# Fitting an antibody Fv to ThiS

The surface covered by this antibody Fv runs across strands, loops and a short helix of ThiS, a thiamine biosynthesis protein from Natranaerobiales. It mixes hydrophobic side chains with amides and acids. Every structure and binding effect described here is predicted by computation, not measured.

Target: MKLKINGEIKEVHQSITVNKLLEDLQVKPEGKIIVINQEILQKDNWEEYQLCENDEIEIITMVGGG

Starting Fv: VH: QVQLVESGPEMRKPGESLKISCKTSGYDSEYDTLAWVRQLPGKGLQWMGIILLLLSRTRYHPSVQGHVTMSTDSSLTTAYLQWSSLKASDTGIYYCARLTLPPSRREIMDSWGQGTLVTVSS VL: DIQLTQSPDSLAVSLGERATINCKSSQSLTNDHHGRNYLAWYQHKSGQPPKLLFFWGSNRNSGVSDRFSGSGSGTDFTLTIDNLQAEDVALYYCQHYDRRRYNFGQGTKLEIK

Predicted complex (target, then binder):
């Protein structure tokens, strides 16, 4: 299936989870905010949330000091 | 449960400024995405825009782009809708609503504030 | 842009009868993942905030009476209220949510005949 990740189209496994996506992209989960289709996905849901075709995902790194 | 409490009714004249609020409560409410929805006299519900509280990120419906500003407070628990110059045509009821996300596979407005009546007349 | 047209604009139905409200979309609202329809129904009573009735076209929200049902797919959707009660007098709206927009239909006013 196709996803838009930080503005770029990528092919991924059908129904991939957010945790698996981060693992495949080699993104460390610490300090990250995940936005899916203009809504924040809270970290407690990353393991179980399955992405769908054409989901728009932003992976944002939050840095200290605001 | 999540509760949305809006500010009280407002009366203004055309050209005046106004800022109305929607206070969220509940655990981790700064992670919420809120929508503003209005009902003008004799009209149906109209989506105005959304704000991601944590990021102060906004997206406006084209019909209100440039006319209103959405923002949040420093504690990320209150969303604001603001006009720098009101029009008589802004008279209506303004609701805030929470967009749901997982696990229910979302973008539905399942929790609503009580509404703020805004009256703009000479 | 996706436009939703409800029919009728207003409807008067006797107590205990069936009310039917239609919503037609200018484009298909069927998501290609699992075939779900990105359409919701809301009830808006005077003096109250809107209340979510259905999402994905036919999925009943918690606390919504079994007398209500949502059906349809693609471009054509229906809200049905069986055994109409006085408390059902309200405005009813369909809404599409396509990940970028949250537009409502023009509304249907339901009254007791």
């Amino acid at each position: 299936m196709k996803l838009k990740i930080n503005g770029e189209i990528k092919e991924v496994h059908q129904s991939i989870t957010v945790n698996k996506l981060l693992e495949d992209l080699q993104v460390k989960p610490e300090g990250k905010i995940i936005v899916i289709n203009q809504e924040i996905l809270q970290k407690d849901n990353w393991e179980e949330y399955q992405l769908c075709e054409n989901d728009e995902i932003e992976i944002i790194t939050m840095v200290g000091g605001g | 449960q999540v509760q949305l409490v809006e500010s009280g009714p407002e009366m203004r004249k055309p050209g005046e400024s106004l800022k109305i609020s929607c206070k969220t409560s509940g655990y981790d409410s700064e992670y919420d995405t809120l929508a503003w929805v209005r009902q003008l006299p004799g009209k149906g519900l109209q989506w105005m825009g959304i704000i991601l509280l944590l990021l102060s990120r906004t997206r406006y419906h084209p019909s209100v782009q440039g006319h209103v500003t959405m923002s949040t407070d420093s504690s990320l628990t209150t969303a604001y809708l603001q006009w720098s110059s009101l029009k008589a045509s802004d008279t209506g009821i303004y609701y805030c609503a929470r967009l749901t996300l997982p696990p229910s596979r979302r973008e539905i407005m399942d929790s609503w504030g009580q509404g703020t009546l805004v009256t703009v007349s000479s | 842009d996706i436009q939703l047209t409800q029919s009728p604009d207003s409807l008067a139905v006797s107590l205990g009868e069936r009310a039917t409200i239609n919503c037609k979309s200018s484009q298909s609202l069927t998501n290609d993942h699992h075939g779900r329809n990105y359409l919701a129904w809301y009830q808006h009573k005077s003096g109250q905030p809107p209340k979510l009735l259905f999402f994905w076209g036919s999925n009943r929200n918690s606390g919504v009476s079994d007398r209500f049902s949502g059906s349809g797919s693609g471009t054509d959707f229906t809200l049905t209220i069986d055994n109409l009660q006085a408390e059902d007098v309200a405005l009813y709206y369909c809404q599409h949510y396509d990940r970028r927009r949250y537009n409502f239909g023009q509304g249907t006013k339901l009254e007791i005949k």

The prefixes H: and L: mark the binder's heavy and light chains, and target residues have none. Numbering is sequential along each chain. Each variant is made from and compared with the template, the best design so far.

## 1. H:L54P

Q: What does proline do in place of this CDR-H2 leucine?

A: The variant is inferior by the score and is dropped. Neither it nor the starting Fv has a reliable placement on ThiS, so contacts cannot explain why.

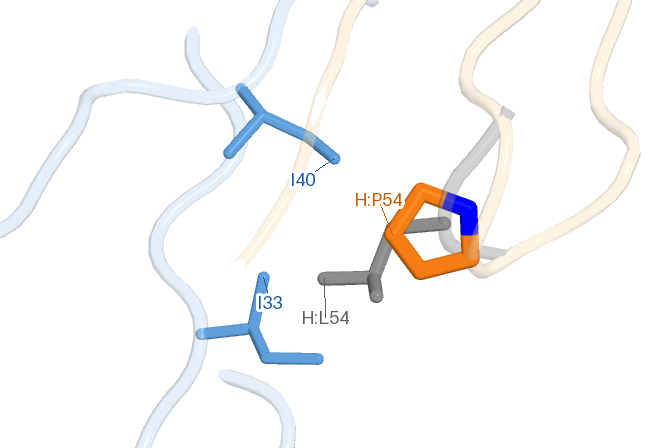
H:L54P with target I33 and I40; close-ups show the old side chain in gray, the new in orange and target residues in blue. Only one of the repeated predictions is pictured each time, with dashes for its possible hydrogen bonds; some don't hold up in repeat predictions, and the text doesn't count them.

## 2. H:Y31E

Q: What happens when a CDR-H1 tyrosine becomes glutamate?

A: The modelled interaction gets weaker, and tyrosine stays. An aromatic ring gives way to a negative charge, but with both complexes uncertain, the cause is unclear.

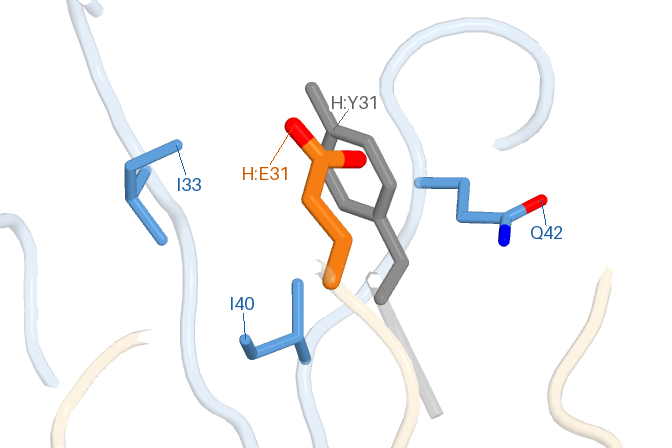
H:Y31E with target I33, I40 and Q42.

## 3. H:L55M

Q: How does methionine compare with this CDR-H2 leucine?

A: The variant is expected to be a weaker binder, so the template stands. Methionine is also hydrophobic, though more flexible; neither model offers dependable contacts to interpret.

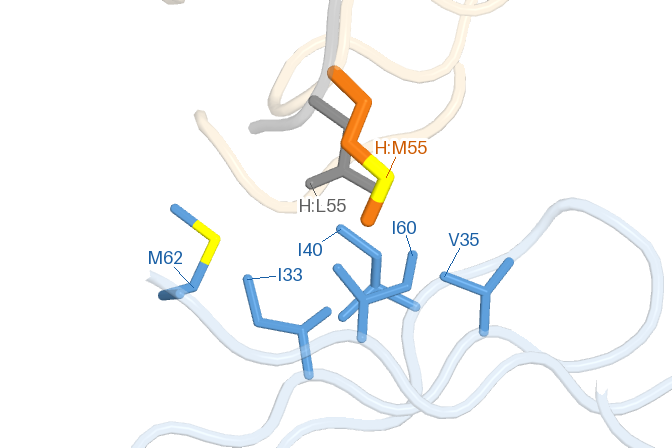
H:L55M with target I33, V35, I40, I60 and M62.

## 4. H:P102M

Q: What if a CDR-H3 proline becomes methionine?

A: The variant is about level by the score and is not adopted. How the Fv sits on ThiS remains unresolved.

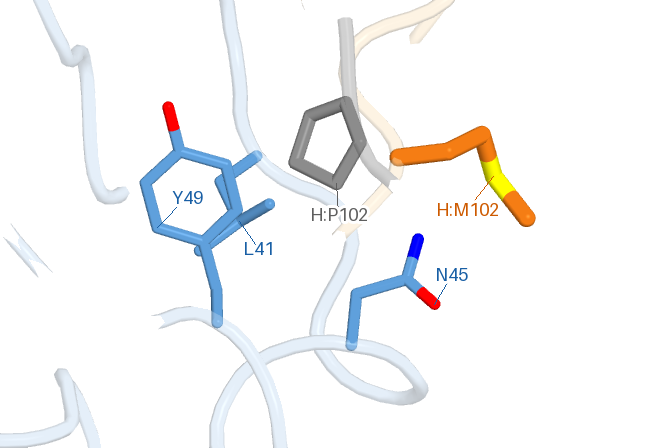
H:P102M with target L41, N45 and Y49.

## 5. H:R57I

Q: How does isoleucine fare in place of a CDR-H2 arginine?

A: It is inferior by the score, and arginine remains. The replacement removes a positive charge, but neither model is certain enough to identify a lost partner.

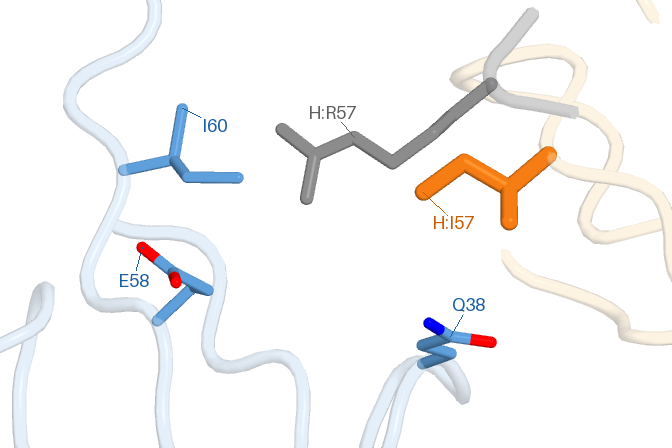
H:R57I with target Q38, E58 and I60.

## 6. H:P102T

Q: What does threonine do in place of H:P102?

A: The modelled interface improves, and this variant becomes the template. The Fv now has a credible placement, with threonine just brushing N45 and Y49. Such light contact suggests an effect on loop shape. Since methionine makes little difference, removing proline is apparently not enough; threonine's small, branched, polar side chain may matter.

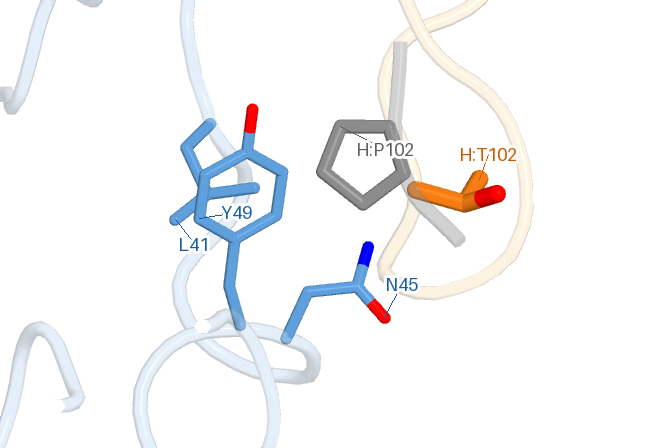
H:P102T with target L41, N45 and Y49.

## 7. H:P103R

Q: What follows when the neighboring proline becomes arginine?

A: The modelled interface deteriorates, so proline stays. It rests against Y49 and the helix residues N45 and E48, whereas the arginine variant has no dependable placement. Although arginine could in principle pair with E48, a compact, rigid ring seems to fit better.

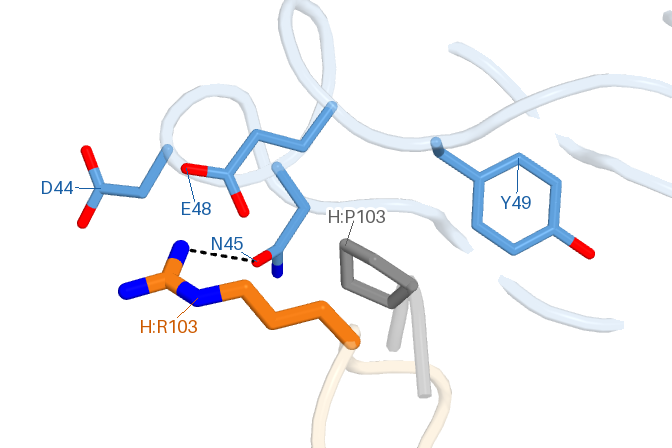
H:P103R with target D44, N45, E48 and Y49.

## 8. H:L101I, L:H33N and L:R99K

Q: What comes of combining isoleucine in CDR-H3, asparagine in CDR-L1 and lysine in CDR-L3?

A: The modelled interaction gets stronger, and all three enter the template. H:I101 keeps leucine's contacts with E39, L41 and Y49 and adds hydrophobic I36. L:N33 retains histidine's hydrogen bond to Q14, loses those to S15 and gains one to the E53 backbone.

L:K99 only grazes N37, E53 and N54, whereas arginine lies against N37, bonds to the E53 backbone and forms a salt bridge with D55. Added hydrophobic packing may outweigh the losses, but no replacement can be credited alone.

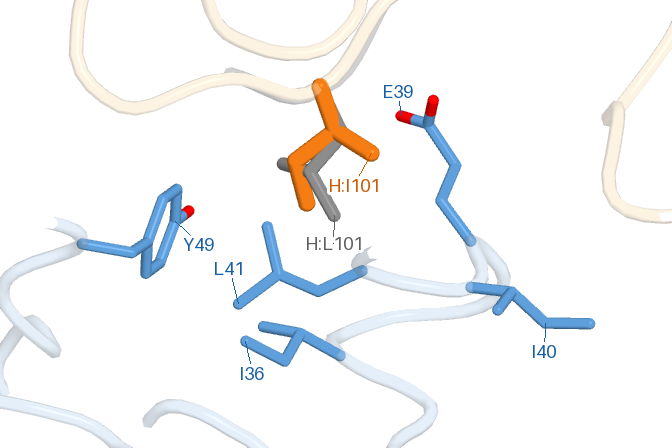
H:L101I with target I36, E39, I40, L41 and Y49.

## 9. H:Y31L

Q: How does leucine fare in place of H:Y31?

A: The variant is expected to be a much weaker binder and is discarded. Tyrosine leans on I40; with leucine, the whole docking becomes uncertain. As glutamate also scores worse, the broad aromatic ring may be what counts.

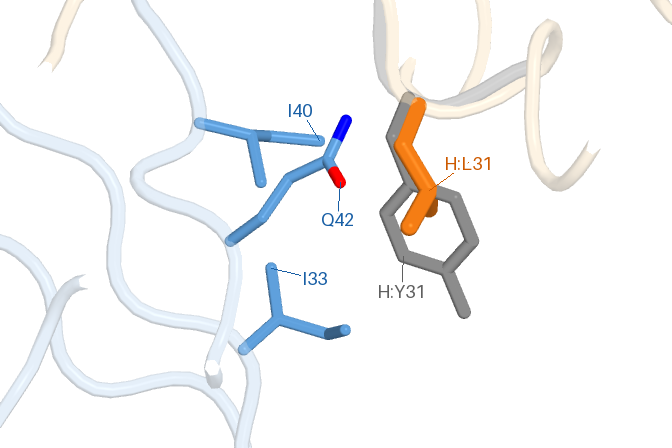
H:Y31L with target I33, I40 and Q42.

## 10. L:Y102R

Q: What happens when a CDR-L3 tyrosine becomes arginine?

A: The modelled interaction weakens, and the template is unchanged. Tyrosine has no consistent target contact, while arginine forms a salt bridge with E39, and H:L52 gains contact with Q38. However, H:T33 loses its hydrogen bond to the Q38 backbone, H:I101 leaves I36 and H:R106 leaves C52. The new charge pair appears to cost more elsewhere than it contributes.

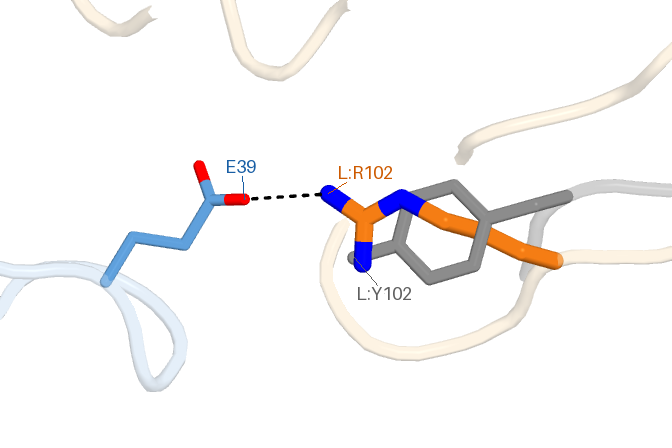
L:Y102R with target E39.

## 11. H:R106P

Q: What is the effect of proline in place of this CDR-H3 arginine?

A: The modelled interface deteriorates, so arginine is retained. It hydrogen-bonds to Y49, lies along C52 and forms a salt bridge with D55. Proline, short and uncharged, holds none of these, which probably explains the result. H:I101 also loses contact with I36, and L:H34 with Q50.

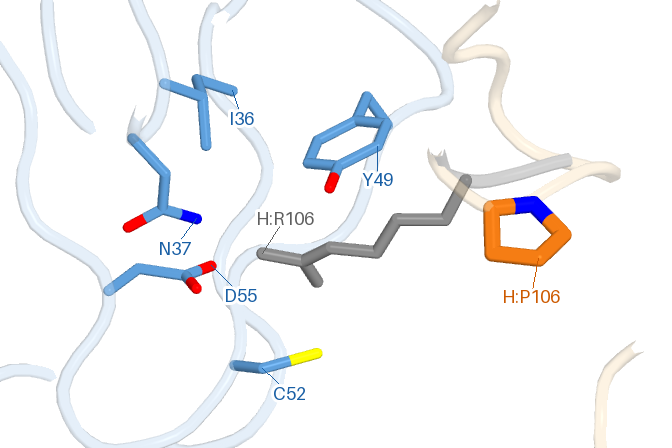
H:R106P with target I36, N37, Y49, C52 and D55.

## 12. H:P103I, H:E107G and L:N33R

Q: How do isoleucine and glycine in CDR-H3 combine with arginine in CDR-L1?

A: The variant is far inferior by the score, and none is kept. In the template, H:P103 meets N45, E48 and Y49, L:N33 bonds to Q14 and the E53 backbone, and H:E107 sits near the similarly charged E39. The variant cannot be placed reliably. Any relief of repulsion may be outweighed by a looser loop or lost contacts, but the effects cannot be separated.

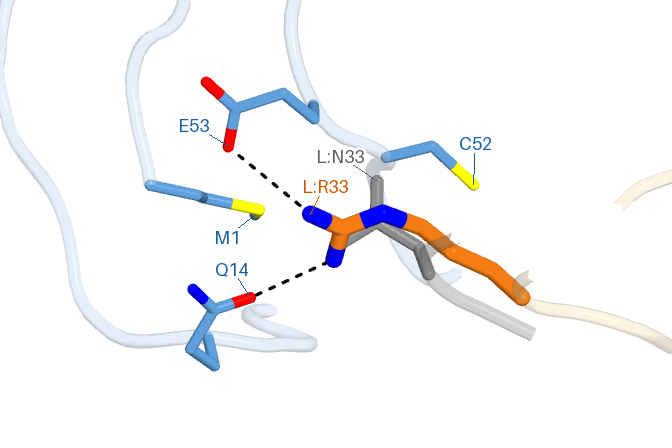
L:N33R with target M1, Q14, C52 and E53.

## 13. H:L54Y, H:R57K and H:T102S

Q: What about tyrosine and lysine in CDR-H2, together with serine in CDR-H3?

A: The modelled interaction gets much weaker, and the template stands. There, H:L54 contacts I33 and I40, H:R57 forms a salt bridge with E58, and H:T102 skims N45 and Y49. The variant has no clear binding arrangement. Tyrosine's bulk, lysine's different geometry or the loss of threonine's methyl group could each contribute.

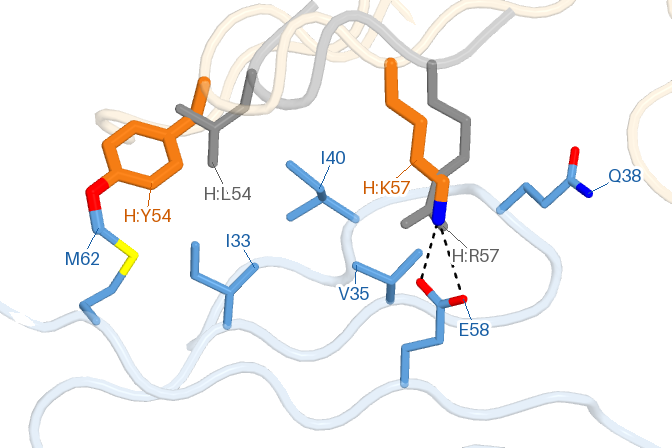
H:L54Y and H:R57K with target I33, V35, Q38, I40, E58 and M62.

## 14. H:L55N

Q: What does asparagine do in place of H:L55?

A: The modelled interface deteriorates sharply, and leucine stays. It makes only glancing contact with V35 and I60, yet asparagine leaves the Fv's position in doubt. A polar amide probably suits these hydrophobic strand residues poorly, and the earlier methionine result suggests that shape matters too.

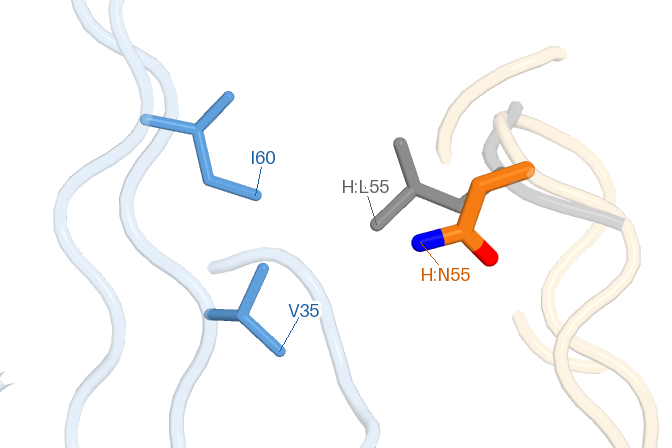
H:L55N, overlaid on the template's pose, with target V35 and I60.

## 15. L:R100T

Q: What happens when a CDR-L3 arginine becomes threonine?

A: The variant is expected to be a much stronger binder and becomes the template. Arginine's salt bridge with E56 gives way to threonine nestling against N37 and Q38. H:E107 gains a backbone hydrogen bond to E39, while H:T33 loses its packing there. The shorter side chain may let this target loop settle more snugly against the Fv.

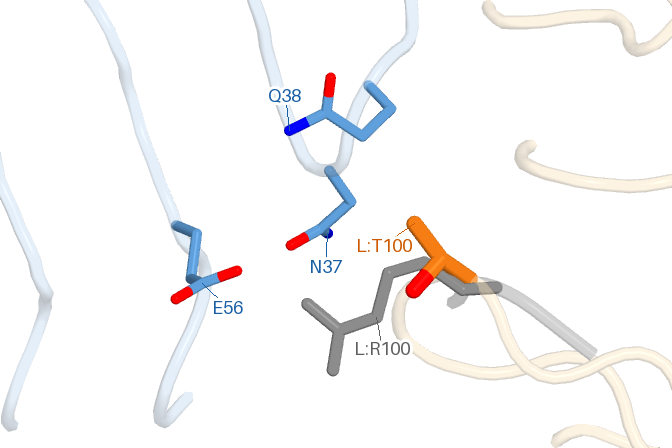
L:R100T with target N37, Q38 and E56.

## What ThiS wants from a binder

Variant 15 is the best overall, carrying H:L101I, H:P102T, L:H33N, L:R99K and L:R100T. It is far superior to the start by the score, and its interface is predicted with moderate confidence.

Final Fv: VH: QVQLVESGPEMRKPGESLKISCKTSGYDSEYDTLAWVRQLPGKGLQWMGIILLLLSRTRYHPSVQGHVTMSTDSSLTTAYLQWSSLKASDTGIYYCARLTITPSRREIMDSWGQGTLVTVSS VL: DIQLTQSPDSLAVSLGERATINCKSSQSLTNDNHGRNYLAWYQHKSGQPPKLLFFWGSNRNSGVSDRFSGSGSGTDFTLTIDNLQAEDVALYYCQHYDKTRYNFGQGTKLEIK

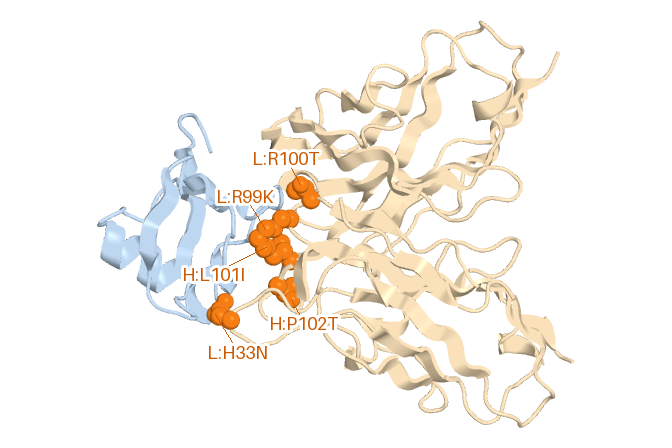
The final complex, with ThiS pale blue, the Fv pale orange and side chains that differ from the start as orange spheres.

The predictions favor hydrophobic cover for I40, supplied by aromatic H:Y31 with H:L52 and H:L54, and they favor keeping H:L55. In CDR-H3, branched H:I101 fits against I36, E39, L41 and Y49, followed by small, polar H:T102 and rigid H:P103 at the helix. Compact L:T100 suits N37 and Q38, while H:T33, H:T100 and H:E107 hold Q38 and E39 through hydrogen bonds involving backbone atoms.

Around this center, positive side chains meet target acids: H:R57 pairs with E58, and both H:R106 and, in the final model, L:K99 pair with D55. Polar L:N33 and L:H34 bond to the E53 backbone and S15, respectively.

The predictions argue against removing the ring of H:Y31, making H:L55 polar, enlarging H:P103 or putting proline in place of H:L54 or H:R106. They also discourage pursuing every salt bridge: in CDR-L3, L:T100 and L:Y102 are each preferred to an arginine that forms one.